The binder covered a largely helical surface of the ECs1072 family phage-associated protein from Pseudomonas. This surface combined a hydrophobic patch bordered by charged side chains, a glycine-rich loop, and an aromatic region formed around a tryptophan and a tyrosine.

Target sequence: MDVRRFRGSFWLPHEKASEAGQMNDIRERYWNFFNTINSQVEAVRGGPGMDLADINKIKNRSYQIYRMEIYLRDYRAKHAHPWESLTGVRAAHHRILAKFHWPIPAIEMLTVEQIFFALHDDIANHPIGPAAEQALANYGFPDMPTGDSLQGFLEKEWLPEIAARLLPKAHL

Starting minibinder, 80 residues: MSFNGYFTPRELELLVANIRRKFSERNDAATRQEAADLIEVLEGRLAFVRSSENPDSPQTREEQASLEAAIETLRALLRQ

Predicted structure:
């Protein structure tokens, strides 16, 4: 911050350290967010007798939810208005409406599994940003082999309030 | 697949408990290979953690300790 105003210093090393500290803080927030998603999916889908393959399926589901919430955050930043904030599942419903033009009552009847399926490519193709990617790298997530997915999608696996509390805000 | 991902303490507990249960049911070559394979995965993660940018953070130290404990337990099972 303050810096070189009183001396002949032409370097701002505090600025570099502050930027590194801010990036570490933001990465830690994305890490905590992913870990909280993973703990929730594990609480719903995990149990005794789990092996490594089962844990990988849980982590793949957690990654899917992580990408969805970042996508929906960025969708809200672009499409929310004073009369409609697109909170929670409403952002996903609005995107599905815009994409497929289905009647609103039909969209409102979609299960969590159907919502994720309808937006499958949207969340896969959405850039999540360097801090969110670095958090995943530290969590050890490269591309995962296909076919390592949980069967079905239980409603409690996806709790939008986790993102409401823990997901860093978008910058536009 | 090679995956050096983070395991929560509960996931490590469940993985070790599952291997211990299999050893108690049948200490055969397949069970021993499964334990050895798990050790290799956890050692890969431990190496990643030890090369972390923040090796002294409480979170990194806790993960390192959990991995080391899980690996030692599995090695003890292999010595039976």
């Amino acid at each position: 911050m303050d810096v070189r105003r009183f001396r002949g210093s032409f370097w701002l090393p505090h600025e570099k350290a502050s930027e590194a500290g801010q990036m570490n803080d933001i990465r830690e927030r994305y890490w905590n967010f992913f870990n909280t998603i993973n703990s929730q999916v594990e609480a719903v889908r995990g149990g005794p007798g789990m092996d490594l393959a089962d844990i990988n399926k849980i982590k793949n589901r957690s990654y899917q939810i992580y990408r969805m919430e970042i996508y929906l955050r960025d969708y809200r930043a672009k499409h929310a208005h004073p009369w409609e904030s697109l909170t929670g599942v409403r952002a996903a419903h609005h995107r599905i409406l815009a994409k497929f033009h289905w009647p609103i009552p039909a969209i409102e009847m979609l299960t969590v599994e159907q919502i994720f399926f309808a937006l499958h490519d949207d969340i896969a193709n959405h850039p999540i940003g360097p801090a969110a990617e670095q958090a995943l790298a530290n969590y050890g997530f490269p591309d995962m082999p296909t076919g390592d997915s949980l069967q079905g999608f239980l409603e409690k696996e996806w709790l939008p309030e986790i993102a409401a509390r823990l997901l860093p805000k978008a910058h536009l | 697949m090679s995956f050096n991902g983070y395991f929560t303490p509960r996931e490590l507990e469940l993985l070790v408990a599952n291997i211990r249960r299999k050893f108690s049911e049948r200490n055969d070559a397949a069970t021993r290979q499964e334990a050895a394979d798990l050790i290799e995965v956890l050692e890969g993660r431990l190496a990643f953690v030890r090369s972390s940018e923040n090796p002294d953070s409480p979170q990194t130290r806790e993960e390192q300790a959990s991995l080391e404990a899980a690996i030692e337990t599995l090695r003890a099972l292999l010595r039976q």

The binder's N-terminal loop and first helix made most of the contacts. Its Phe7 and Leu15 lay on target Leu52 and Ile55, its Tyr6 met target Trp31 and Tyr139, and its Leu14 rested against the glycine-rich loop. Each step below edited the parent sequence, meaning the best design up to that point. All structures and effects described here were predicted by a model, and none was tested in an experiment.

## Step 1: E11S, L15T and Q59M

Together, E11S, L15T and Q59M were predicted to impair binding severely. Binder Glu11 had formed a hydrogen bond with target Asn38 and a salt bridge with target Lys59, and the short, neutral serine made neither. Binder Thr15 lost the leucine's contact with target Leu52, while binder Met59 settled against target Trp31. The lost polar pairing was a plausible cause, though the three effects could not be separated. The starting design remained the parent sequence.

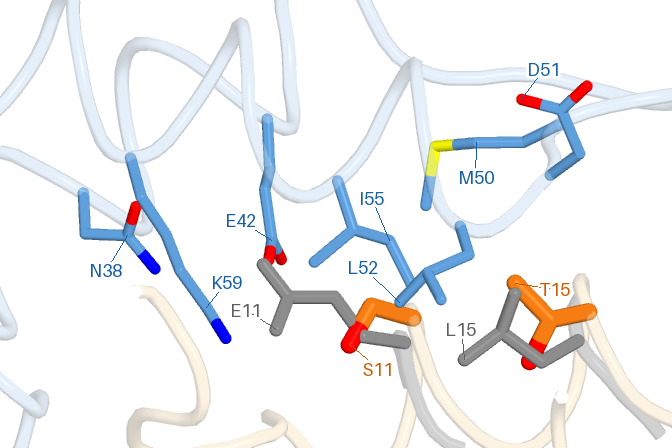
E11S and L15T near target Asn38, Leu52, Ile55 and Lys59, with old side chains in gray, new ones in orange and target residues in blue. Each close-up shows one of several predicted models, with close polar atoms joined by dashes; the description keeps to bonds found in a majority of the models.

## Step 2: F7N

F7N was predicted to impair binding and was dropped. The binder's phenylalanine had covered target Leu52 and Ile55, which asparagine only grazed. The backbone hydrogen bond between binder Tyr6 and target Tyr139 also disappeared. A small polar amide was probably a poor partner for these aliphatic side chains.

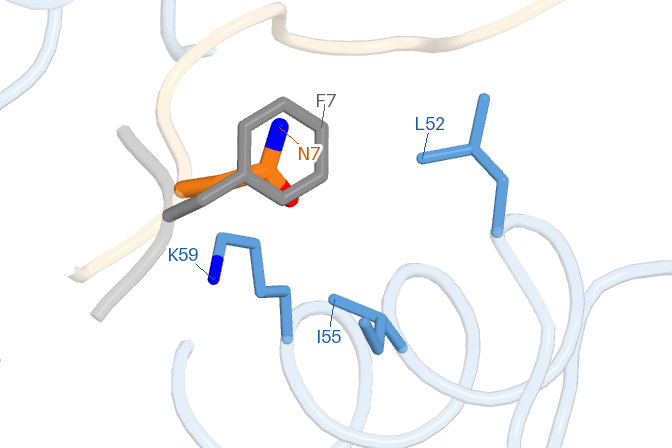
F7N beside target Leu52, Ile55 and Lys59.

## Step 3: E53D

E53D left predicted binding essentially unchanged. Neither glutamate nor aspartate at this binder loop position held a steady contact with the target, so shortening the acid had little to disturb. The parent sequence kept Glu53.

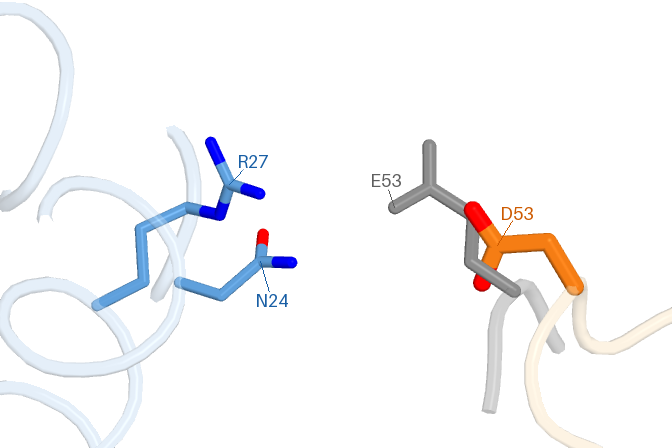
E53D with target Asn24 and Arg27.

## Step 4: E11W, L15A and E53Q

The combination of E11W, L15A and E53Q was predicted to impair binding greatly and was discarded. The variant could not be placed reliably on the target, leaving its contacts unknown. Tryptophan could not replace the charge of binder Glu11, and alanine offered less hydrophobic surface than binder Leu15, so either edit may have contributed.

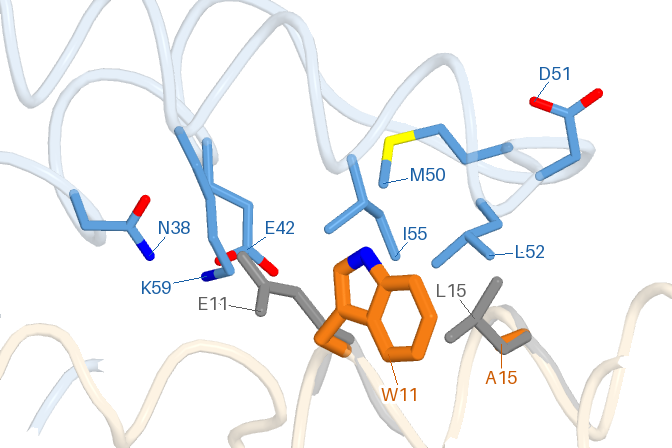
E11W and L15A, with the variant laid onto the parent's pose, near target Asn38, Leu52, Ile55 and Lys59.

## Step 5: Q59R

Q59R was predicted to improve binding. From the binder's third helix, glutamine had only brushed target Glu28 and Trp31. Arginine formed a salt bridge with the glutamate and lay against the tryptophan, probably because its length and positive charge suited an acid next to an aromatic ring. This variant became the parent sequence.

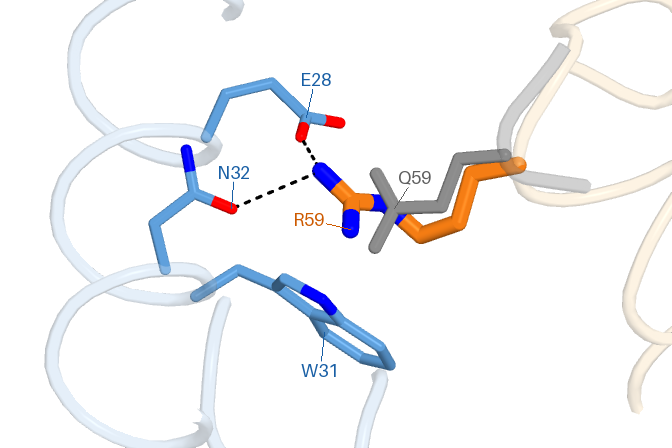
Q59R beside target Glu28, Trp31 and Asn32.

## Step 6: E11L

On its own, E11L was predicted to impair binding severely. Leucine still touched target Glu42 and Ile55 but lost the hydrogen bond to target Asn38 and the salt bridge to target Lys59. Binder Tyr6 and Leu14 also lost contacts. Packing alone apparently could not replace the carboxylate's interactions, and binder Glu11 stayed.

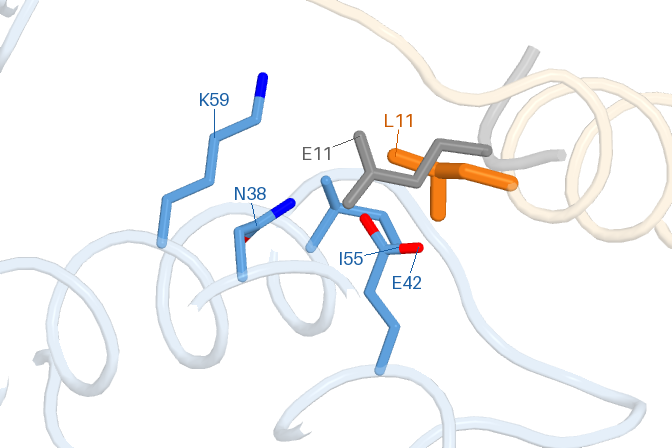
E11L among target Asn38, Glu42, Ile55 and Lys59.

## Step 7: F7R

The prediction for F7R was impaired binding. Arginine made only glancing contact with target Leu52, Asn56 and Lys59, and the backbone hydrogen bond of binder Tyr6 moved from target Tyr139 to Asn138. Contacts gained by binder Phe3 and Asn18 did not compensate. The hydrophobic patch again seemed to prefer phenylalanine, which was retained.

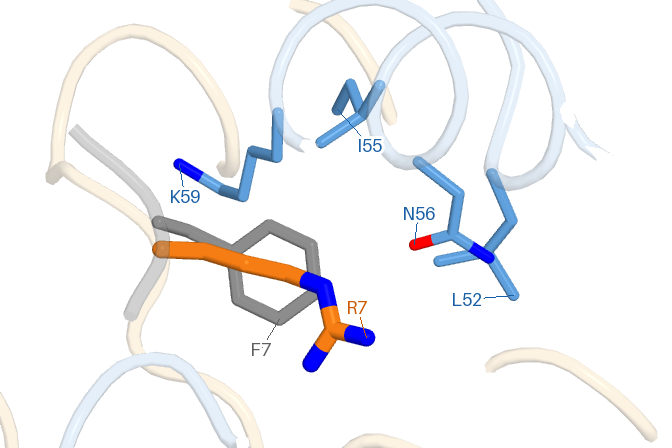
F7R with target Leu52, Ile55, Asn56 and Lys59.

## Step 8: N18L

With N18L, predicted binding stayed about the same. In the binder's first helix, asparagine had rested on target Gly49, whereas leucine leaned on target Asp51, and binder Leu14 lost touch with target Met50. The more hydrophobic side chain brought no evident benefit and was not adopted.

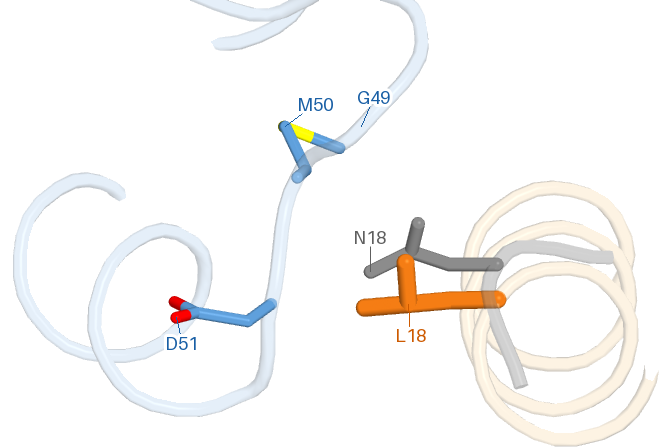
N18L beside target Gly49, Met50 and Asp51.

## Step 9: R59K

R59K had no appreciable effect on predicted binding. Lysine preserved the salt bridge with target Glu28 but not the packing against target Trp31, suggesting that charge mattered more here than contact with the ring. The parent sequence kept its arginine.

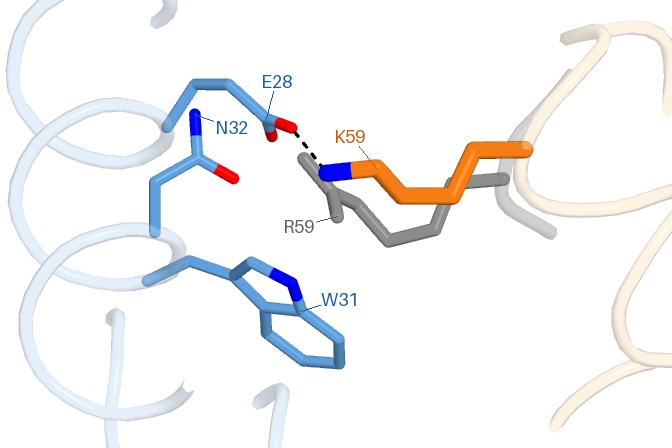
R59K near target Glu28, Trp31 and Asn32.

## Step 10: M1R, L14D and R45E

M1R, L14D and R45E were jointly predicted to impair binding greatly. The binder shifted: its Asp14 kept target Met50 but lost Gly47, and its Glu45 paired with target Arg5, replacing the arginine's hydrogen bond to the backbone of target Asn138. Binder Arg1 scarcely reached the target. Placing an acid near target Glu42 may have been unfavorable, but no single edit could be blamed, and none was kept.

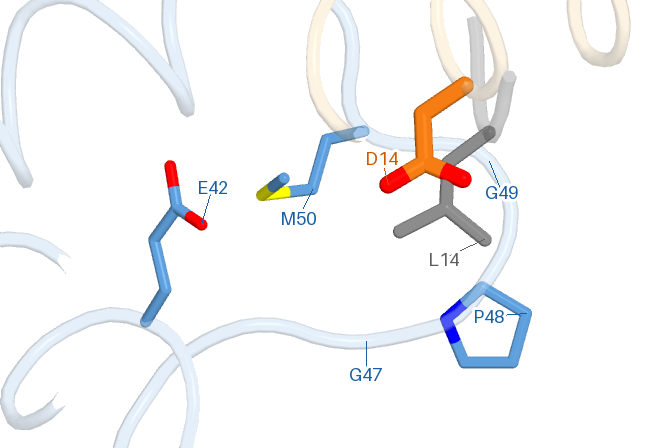
L14D with target Glu42 and the loop from Gly47 to Met50.

## Step 11: R59N

R59N was predicted to impair binding and was set aside. The short, neutral asparagine lost both the salt bridge to target Glu28 and the contact with target Trp31. Alongside the glutamine and lysine results, this pointed to a preference for a long, positive side chain at binder position 59.

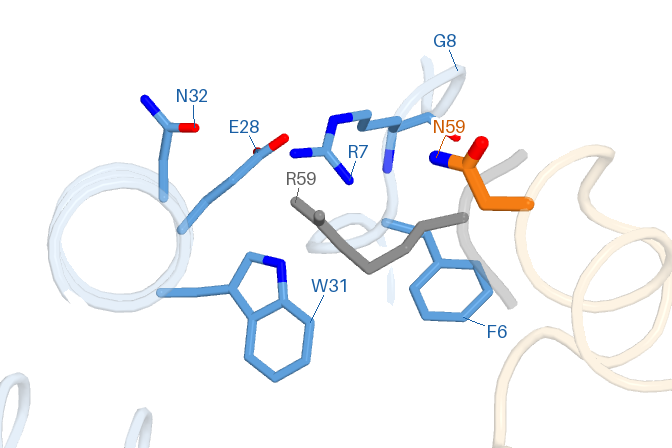
R59N with target residues including Glu28, Trp31 and Asn32.

## Step 12: Y6D, L14H and L15Y

For Y6D, L14H and L15Y, the prediction was sharply impaired binding. No dependable bound arrangement emerged, so contacts could not explain the result. The edits had removed the binder's ring next to target Trp31 and Tyr139 and replaced two interface leucines, perhaps disturbing too much at once. The parent sequence stood.

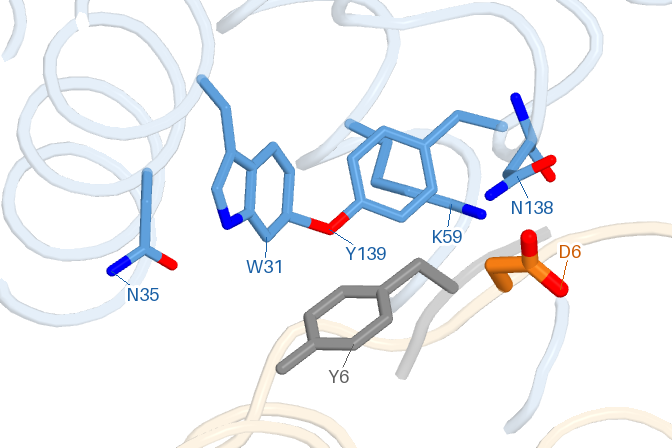
Y6D with target Trp31, Asn35, Lys59, Asn138 and Tyr139.

## Step 13: Y6E, L14Y and F48Y

Y6E, L14Y and F48Y together were predicted to impair binding severely and were rejected. Binder Glu6 still met target Trp31 and Tyr139 but lacked the backbone hydrogen bond to the latter. Binder Tyr14 added contact with target Pro48, and binder Tyr48 lay on target Asn138 as phenylalanine had. These modest changes did not readily explain so large a loss, although burying an acid among aromatic rings may have been costly.

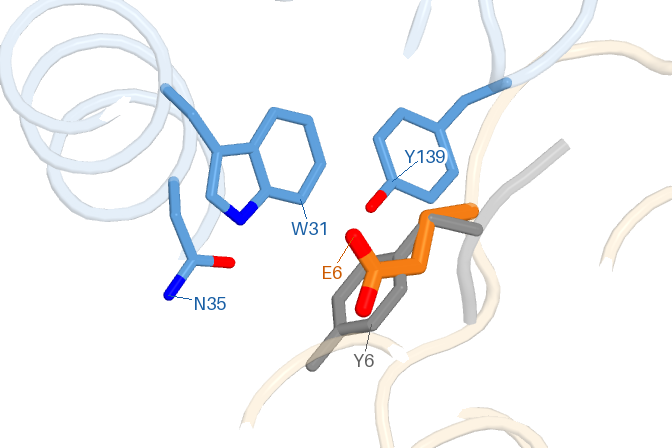
Y6E beside target Trp31, Asn35 and Tyr139.

## Step 14: R45K

R45K was predicted to impair binding. From the binder's second helix, arginine had donated a hydrogen bond to the backbone of target Asn138. Lysine bonded to the backbone of target Tyr139 instead, and binder Tyr6 lost its own bond to that residue. Since charge was conserved, the reach and shape of the guanidinium group probably mattered. Binder Arg45 stayed.

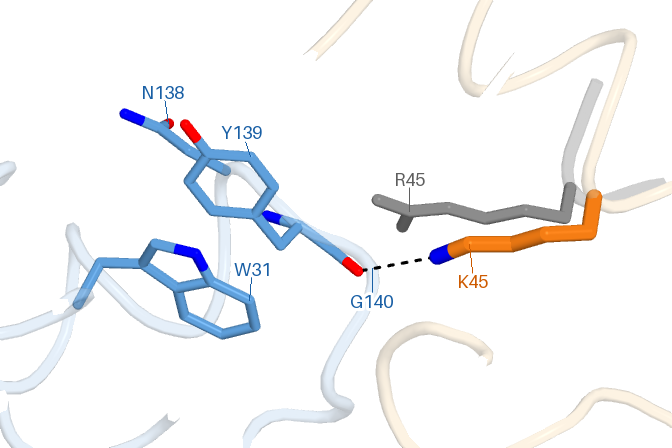
R45K near target Trp31, Asn138, Tyr139 and Gly140.

## Step 15: Y6M, R45M and R59F

Combining Y6M, R45M and R59F was predicted to impair binding greatly, and the variant was dropped. Its position on the target was uncertain. The nonpolar replacements for the binder's two arginines could not have supplied their bonds to target Asn138 and Glu28, but the cost of each edit remained unknown.

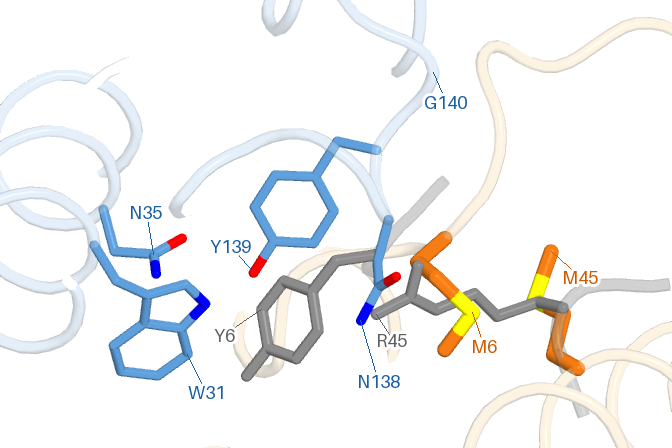
Y6M and R45M with target Trp31, Asn35, Asn138, Tyr139 and Gly140.

## Step 16: N4R, Y6H and L14K

Together, N4R, Y6H and L14K were predicted to improve binding. Binder Leu14 had simply rested on target Gly47 and Met50. Lysine ran along that whole stretch of loop, formed a salt bridge with target Glu42 and hydrogen-bonded to the backbone of target Gly47, while its own backbone bonded to that of target Met50.

Binder His6 preserved the tyrosine's contacts, and binder Arg4, like the asparagine before it, had no stable partner. Binder Phe3 and Asn18 also gained contacts. Lysine offered the most visible explanation, since its amine suited both an acid and exposed backbone carbonyls, but no variant isolated it. All three edits entered the parent sequence.

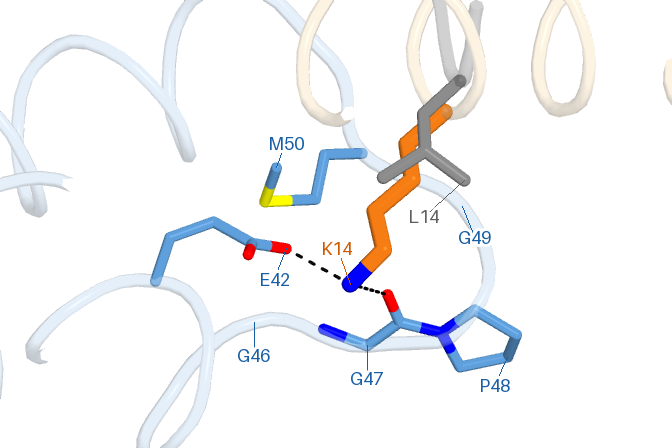
L14K with target Glu42 and the loop from Gly46 to Met50.

## Step 17: M1L

M1L made little difference to predicted binding and was not kept. Binder Met1 had made a backbone hydrogen bond to target Asn56, which leucine only skimmed. This contact at the tip of the chain probably contributed little.

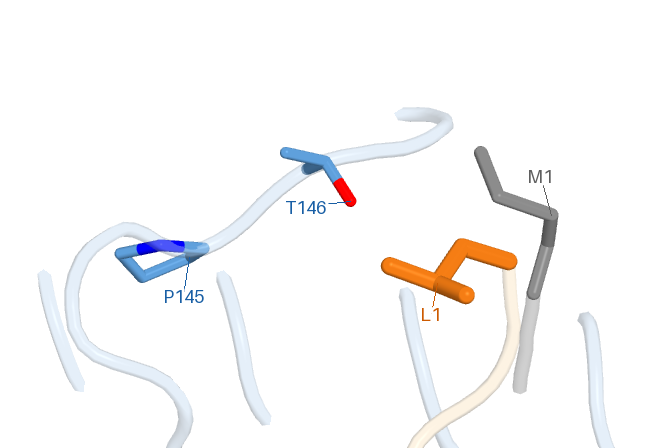
M1L with target Pro145 and Thr146.

## The resulting design and the target's preferences

The best design came from step 16 and carried N4R, Y6H, L14K and Q59R. It was predicted to bind far better than the starting design, and its interface was modelled with confidence.

Final sequence: MSFRGHFTPRELEKLVANIRRKFSERNDAATRQEAADLIEVLEGRLAFVRSSENPDSPRTREEQASLEAAIETLRALLRQ

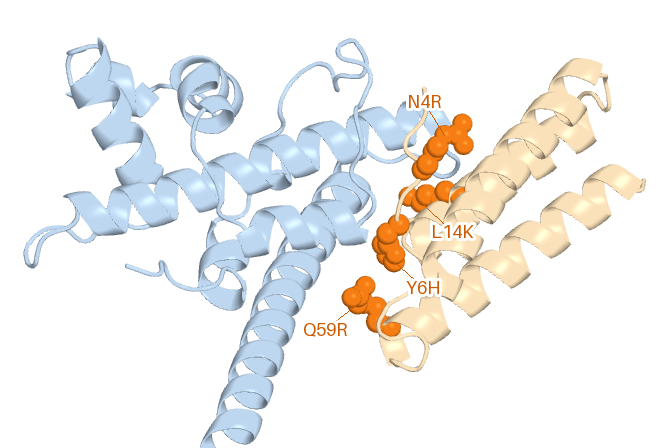
The whole final complex, with the target in pale blue, the binder in pale orange and the side chains that differ from the start as orange spheres.

The predictions favored hydrophobic cover for target Leu52 and Ile55, surrounded by well-matched polar groups. Single edits gave the firmest evidence. Binder position 7 favored phenylalanine over polar or charged replacements, and position 11 favored glutamate, facing target Asn38 and Lys59. Binder position 45 favored arginine over lysine for reaching the backbone of target Asn138, whereas position 59 accepted either opposite target Glu28.

Combined edits gave more tentative support for lysine at binder position 14, between target Glu42 and the glycine-rich loop, for tyrosine or histidine at binder position 6, against target Trp31 and Tyr139, and for leucine at binder position 15. Acids at binder positions 6 and 14 appeared only in variants that fared badly, while the single edits at positions 1, 18 and 53 changed little. Above all, the predictions argued against putting polar side chains on the hydrophobic patch or giving up the salt bridges made by binder Glu11 and Arg59.